# Mutating a nanobody against ketosteroid isomerase

The surface covered by the nanobody lies across two helical stretches of a Pseudonocardiaceae ketosteroid isomerase, with adjoining loops and a short piece of strand. It mixes hydrophobic side chains with polar and charged ones. All structures and outcomes here come from computation, and none from measurement.

Target: MTDTATRSAVGIVEDGYAAFLRGDIPALLALLDPQVSWTEAEGSAYAGTFVGHDALVQGVFLPLGEDWESFTPVPAEFFHCGGTVIAVGAFEGTHRSTGASMTSRFAHLFRLRDGRIVEFESINDTYTVRAAMT

Starting nanobody: QVQLQESGGGLVQAGGSLRLSCAASGTTFKVLLMGWYRQAPGKEREFVATITNGGITKYADSVKGRFTISRDNAKNTVYLQMNSLKPEDTAVYYCAVTLETNLWPRYWGQGTQVTVSS

Structure prediction before any mutation:
């Protein structure tokens, strides 16, 4: 009744974006099921499906922190139906090595169960992100 | 509040070596990314090398093969072994770290001067 009754699916997703904005890995992982399935777009430098917290940290979050001085998801619209939240917006980021800044449009799919995110998929403009990395 | 202390800088002849170290203290959070950056007079700060908590390294092209980054996780200390030093390596070298709770903003040291004379 507590968190599940008073925290909407969109609210959980918004908390995830806030944690990501801070770069707060423990806070973000607390919103994710221990066996979360996290998929990055195939054209991404971080492409793959990562299952569980440890794989996700090693395959996505640490590489992002190493590569980018800032990497800010800015969701603009949320759609919620049947335990699925879709967030549409753009990433803004500055690459540490190149100094280049970029804005990349995204759609993020979140599936929730029992107040936890159990699946995530990023669909985004991978060309714009990769262009800033070179 | 994390504190960073760099050491190991100094004056060295071209072709020589120096080893920089930087210890992070004052935090109970895991130190995830540790790295070295440098800034020569009149230039912008530039990336030199980074190493993740798991030992994955990255280097700027200008230092590959000459510099080696390493870390001791028990001591929260990062090292930069600089070999075959050149006058263009002259700069203030800064240590930078990220914590598991602050991935994007980094904590910076005060810097240590490295001067390579010909």
């Amino acid at each position: 009744m507590t968190d599940t009754a008073t925290r909407s699916a969109v609210g959980i997703v918004e908390d995830g974006y806030a944690a990501f904005l801070r770069g707060d890995i423990p806070a973000l992982l607390a919103l994710l099921d221990p066996q979360v399935s996290w998929t990055e777009a195939e054209g991404s430098a971080y492409a793959g499906t990562f299952v569980g917290h440890d794989a996700l940290v090693q395959g996505v979050f640490l590489p992002l922190g190493e590569d980018w001085e800032s990497f800010t998801p800015v969701p603009a619209e949320f759609f919620h139906c049947g335990g699925t939240v879709i967030a549409v917006g753009a990433f803004e980021g500055t690459h540490r090595s190149t100094g280049a800044s970029m804005t990349s449009r995204f759609a993020h799919l979140f599936r929730l169960r029992d107040g936890r995110i159990v699946e995530f998929e990023s669909i985004n403009d991978t060309y714009t992100v990769r262009a800033a990395m070179t | 509040q994390v504190q960073l202390q760099e050491s190991g800088g100094g004056l060295v002849q071209a072709g020589g070596s120096l080893r920089l170290s930087c210890a992070a203290s004052g935090t109970t959070f895991k130190v995830l990314l540790m790295g070295w950056y440098r800034q020569a007079p009149g230039k912008e700060r530039e990336f030199v090398a980074t190493i993740t908590n798991g030992g994955i390294t990255k280097y700027a092209d200008s230092v590959k093969g000459r510099f080696t980054i390493s870390r001791d996780n028990a001591k929260n200390t990062v090292y930069l072994q600089m070999n075959s030093l050149k006058p263009e390596d002259t700069a203030v070298y800064y240590c930078a770290v990220t914590l598991e709770t602050n991935l994007w903003p980094r904590y910076w040291g005060q810097g240590t001067q490295v001067t390579v004379s010909s």

Residues are numbered sequentially along each chain, without an antibody numbering scheme. Mutations always belong to the binder, and each candidate is compared with the working design, the best so far. Initially that is the starting nanobody, which has no reliable modelled placement on the target.

## 1. K58T + N102P

This candidate ranks worse. It removes a positive charge from CDR2 and puts a rigid proline into CDR3. The binding geometry is uncertain before and after, so no contact explains the result.

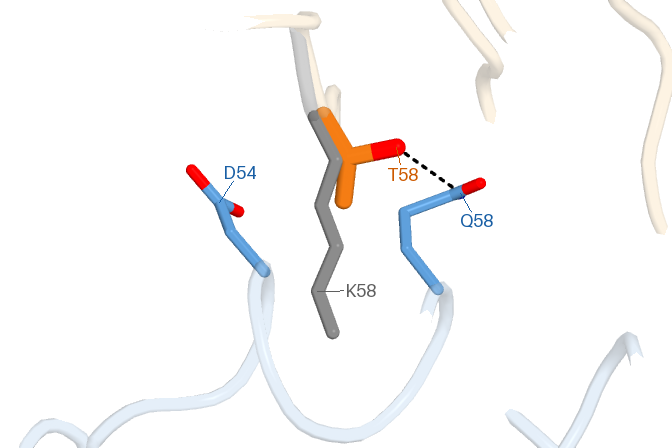
K58T near target D54 and Q58, with the old binder laid onto the new pose; in close-ups the old side chain is gray, the new one orange and the target's residues blue. The close-ups each come from a single predicted structure, whose polar contacts are dashed; only those that persist from model to model count as bonds in the text.

## 2. L103Y

Predicted binding is reduced. A branched aliphatic side chain in CDR3 becomes a larger aromatic one with a hydroxyl. The placement remains too uncertain to show why.

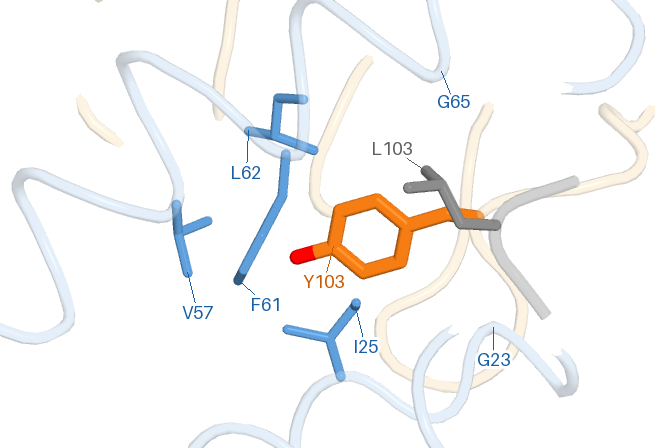
L103Y with target G23, I25, V57, F61, L62 and G65.

## 3. N102Q + R106T

The pair is expected to hurt. Within CDR3, it lengthens an amide side chain and trades a long cation for a short polar group. Without a dependable model of the complex, neither can be singled out.

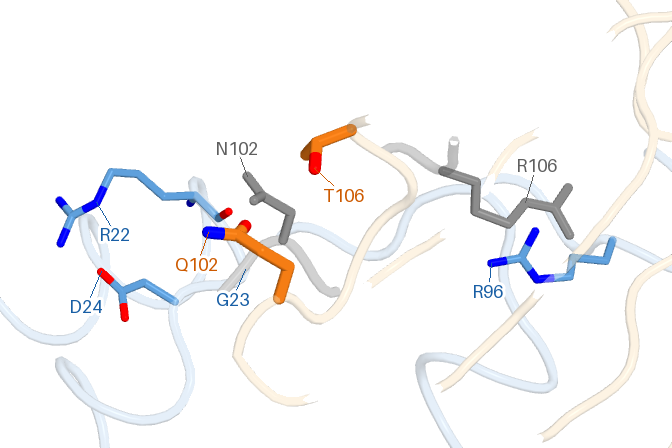
N102Q + R106T with target R22, G23, D24 and R96.

## 4. L33K + N102S

This combination is inferior by the score. CDR1 gains a charge in place of a leucine, and CDR3 gets a smaller polar residue. There are again no trustworthy contacts to interpret, and the starting sequence remains the working design.

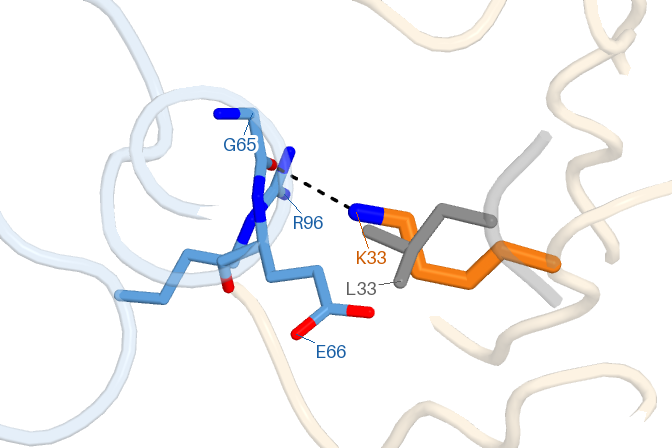
L33K with target G65, E66 and R96.

## 5. F29A + I56R

Predicted binding is greatly improved, and the nanobody now takes a defined position on the target. A29 in CDR1 makes no consistent contact, while R56 in CDR2 only grazes target Q58. These contacts do not explain so large a gain, and the mutations cannot be credited separately. Both enter the working design.

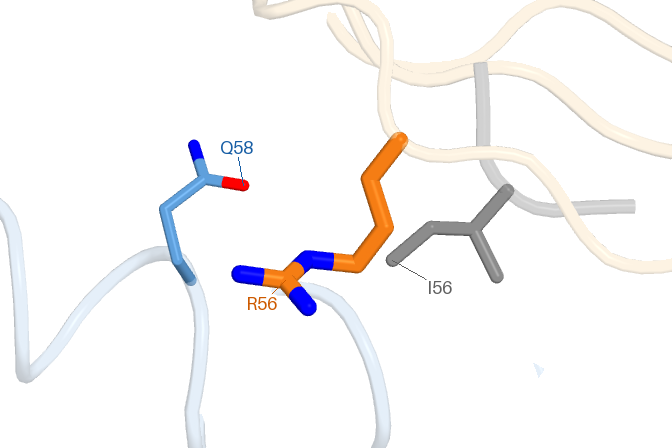
I56R with target Q58.

## 6. L33I

Predicted binding is essentially unchanged. In CDR1, leucine rests against target E66, whereas isoleucine also reaches target L62 and G65. Binder T52 gains contact with E66, but binder K58 loses its salt bridge to it, and CDR3 loses contacts with target F61 and the E66 backbone. Gains and losses may cancel. L33 stays.

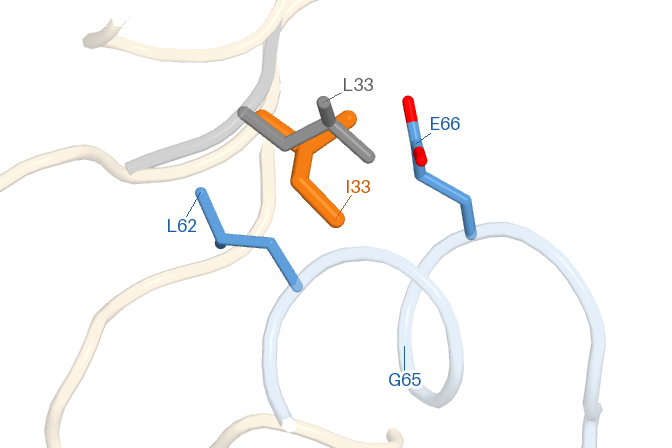
L33I with target L62, G65 and E66.

## 7. L33E + T52I

This candidate ranks far worse. Binder residue 33 shifts from target E66 to L62, and residue 52, in CDR2, from target L62 to Q58. Binder K58 loses its E66 salt bridge, and binder W104 its hydrogen bond to the target L21 backbone. A new carboxylate near E66 could be repelled, though the bulkier isoleucine may also contribute.

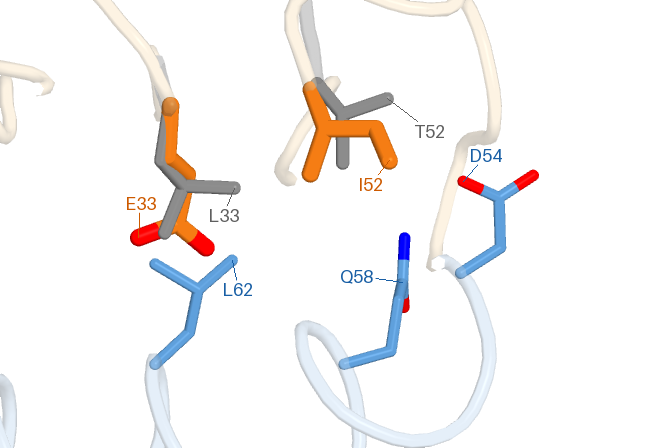
T52I + L33E with target D54, Q58 and L62, the old binder laid onto the new pose.

## 8. W104Y + R106T

The nanobody is predicted to bind much more weakly. In CDR3, W104 nestles among target F20, G23, L64, G65 and F71 and hydrogen-bonds to the backbone of F20 and L21. Tyrosine instead lies against target G23, E69 and S70, bonding to the F71 backbone.

Binder R106 bonds to the backbone of target G65 and E66, despite sitting near the like-charged target R96. Threonine swaps those bonds for one to R96, and binder K58 also loses its E66 salt bridge. Losing the indole's fit is a plausible cause, but it is not isolated.

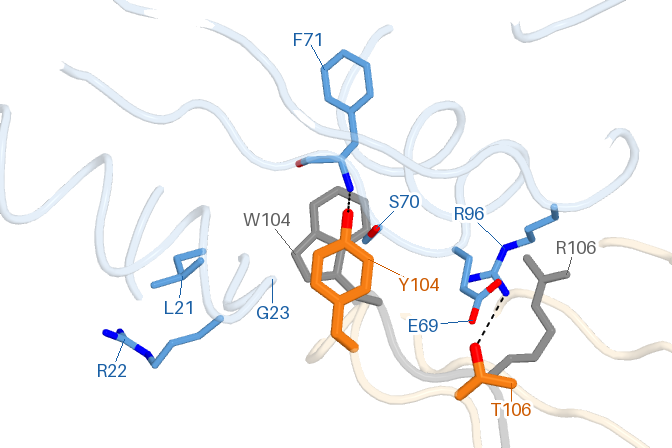
W104Y + R106T with target L21, R22, G23, E69, S70, F71 and R96.

## 9. T50S

This mutation is expected to help. Threonine in CDR2 only brushes target E66, while serine hydrogen-bonds to it. Binder T52 also gains a bond to target Q58, and binder L103 meets target L62. The benefit may come from this closer fit around a well-placed hydroxyl. S50 joins the working design.

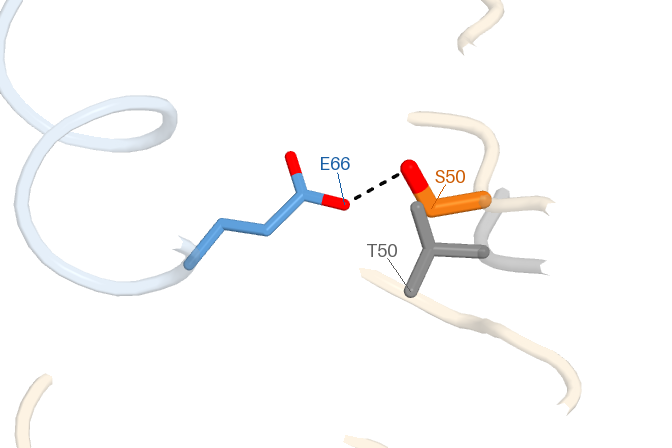
T50S with target E66.

## 10. N53L

Predicted binding falls sharply. The CDR2 asparagine hydrogen-bonds to target Q58, which a leucine side chain cannot do, and L53 finds no lasting contact. The nanobody shifts, and binder S50 and T52 lose their bonds to target E66 and Q58. A new salt bridge from binder R56 to E66 and new CDR3 contacts do not compensate. The amide appears to help hold CDR2 in place, and it stays.

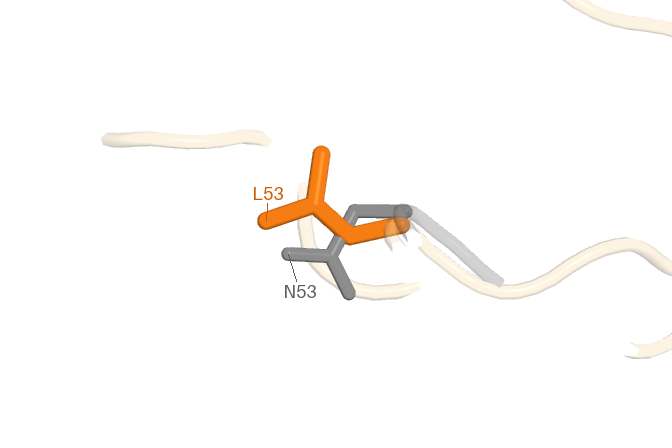
N53L, with the old binder laid onto the new pose and no target residue close enough to draw.

## 11. K58R

Arginine is superior by the score. In the current working design, the CDR2 lysine forms a salt bridge with target D67. Arginine bridges both E66 and D67 and lies against E66, probably because its broad guanidinium group can serve two carboxylates. Binder N102 gains a backbone bond to target G23, while binder L103 leaves target L62. R58 is carried forward.

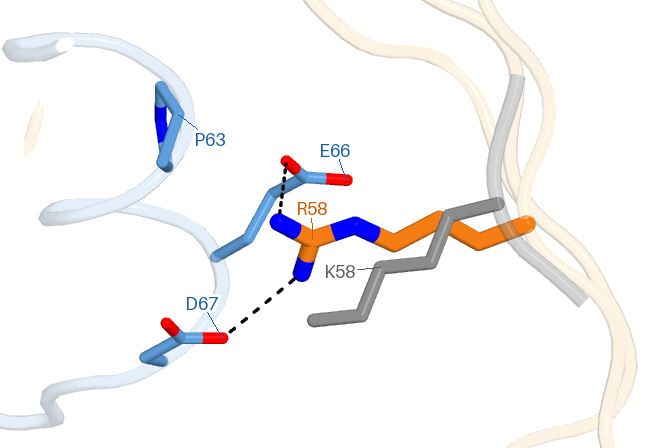
K58R with target P63, E66 and D67.

## 12. S50T + P105D

The pair ranks better and becomes part of the working design. Restored T50 now keeps the hydrogen bond to target E66, so either hydroxyl side chain can make it. In CDR3, P105 has no regular contact, and D105 just reaches target R96. Binder L103 gains contact with target I25 and L62, while binder R106 loses its bond to the target G65 backbone. Charge attraction or a loop freed of proline could help, but neither mutation is tested alone here.

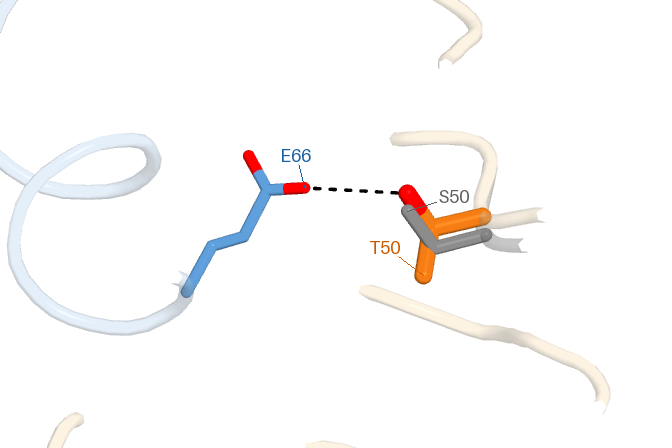
S50T with target E66.

## 13. R56K

Predicted binding is about the same. In this working design, R56 in CDR2 hydrogen-bonds to the target Q58 backbone and forms a salt bridge with target E66. Lysine keeps only the backbone bond. The bridge seems dispensable, perhaps because binder R58 already pairs with E66. R56 is retained.

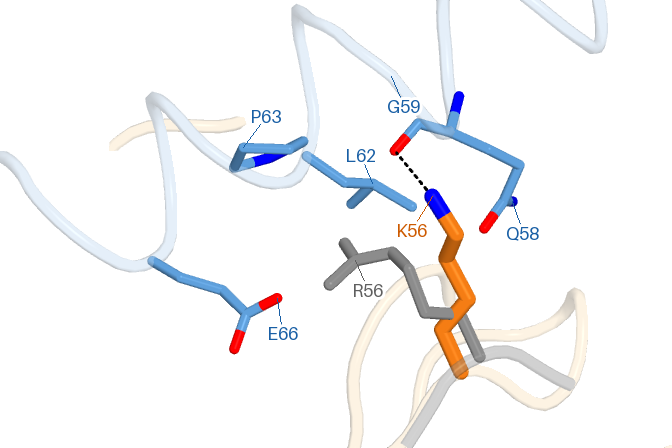
R56K with target Q58, G59, L62, P63 and E66.

## 14. N102Y + L103M

These mutations are expected to hurt badly. Both CDR3 positions keep their backbone bonds to target G23. Leucine, however, touches target G23, I25, F61, L62 and G65, and methionine misses the last two. Binder R56 also loses its bond to the target Q58 backbone. Branched leucine may fill this hydrophobic patch better, though the tyrosine could share the blame.

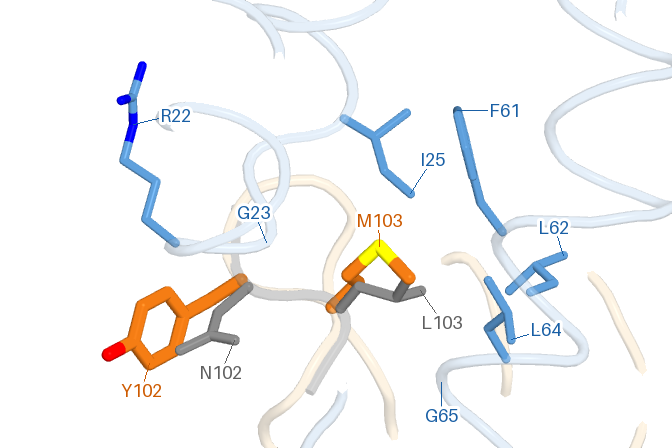
L103M + N102Y with target R22, G23, I25, F61, L62, L64 and G65.

## 15. R58F

Predicted binding is much weaker. Arginine's salt bridges to target E66 and D67 vanish, and phenylalanine makes no persistent contact. The backbone bond from binder N102 to target G23 also goes. An uncharged ring seems a poor partner for this acidic pair, so R58 stays.

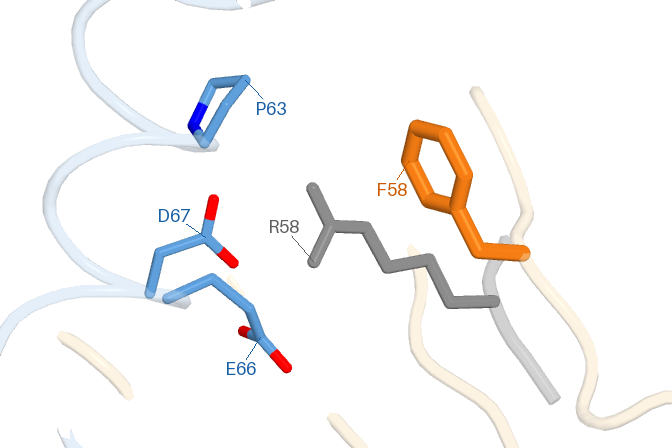
R58F with target P63, E66 and D67.

## The resulting design

Candidate 12 is the best overall. It carries F29A + I56R + K58R + P105D, with position 50 back at threonine. It ranks far better than the start, and its interface is modelled with confidence.

Final nanobody: QVQLQESGGGLVQAGGSLRLSCAASGTTAKVLLMGWYRQAPGKEREFVATITNGGRTRYADSVKGRFTISRDNAKNTVYLQMNSLKPEDTAVYYCAVTLETNLWDRYWGQGTQVTVSS

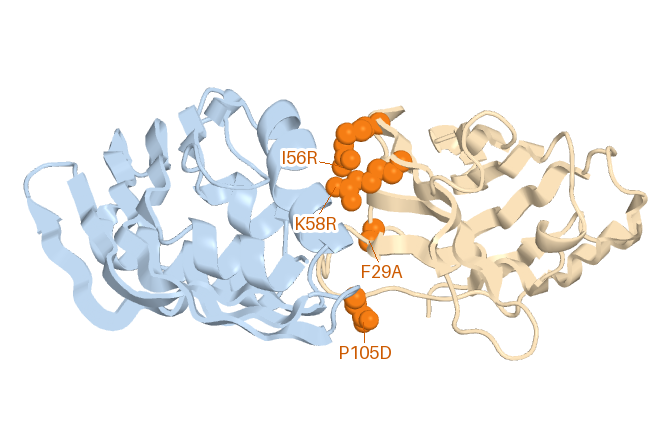
The whole final complex, with the target pale blue, the binder pale orange and side chains that differ from the start as orange spheres.

## What this target wants

The predictions favor a polar, positively charged CDR2. At binder position 58, arginine does best against target E66 and D67, ahead of lysine and far ahead of phenylalanine. Position 56 takes either arginine or lysine. A small hydroxyl side chain at 50 bonds to target E66, while binder T52 and N53 engage target Q58. Nearby, CDR1 position 33 accepts leucine or isoleucine.

In CDR3, the models favor leucine at 103 against target I25, F61 and L62, and tryptophan at 104 among target F20, L64 and F71. Binder R106 bonds to the target E66 backbone, and the backbone of binder residues 100, 102 and 103 pairs with that of target I25 and G23.

The clearest changes to avoid, by these predictions, are hydrophobic replacements for binder N53 or R58. Charges at binder position 33 and replacements for binder T52, N102, L103, W104 or R106 also fare poorly, although that evidence comes from paired mutations or uncertain structures.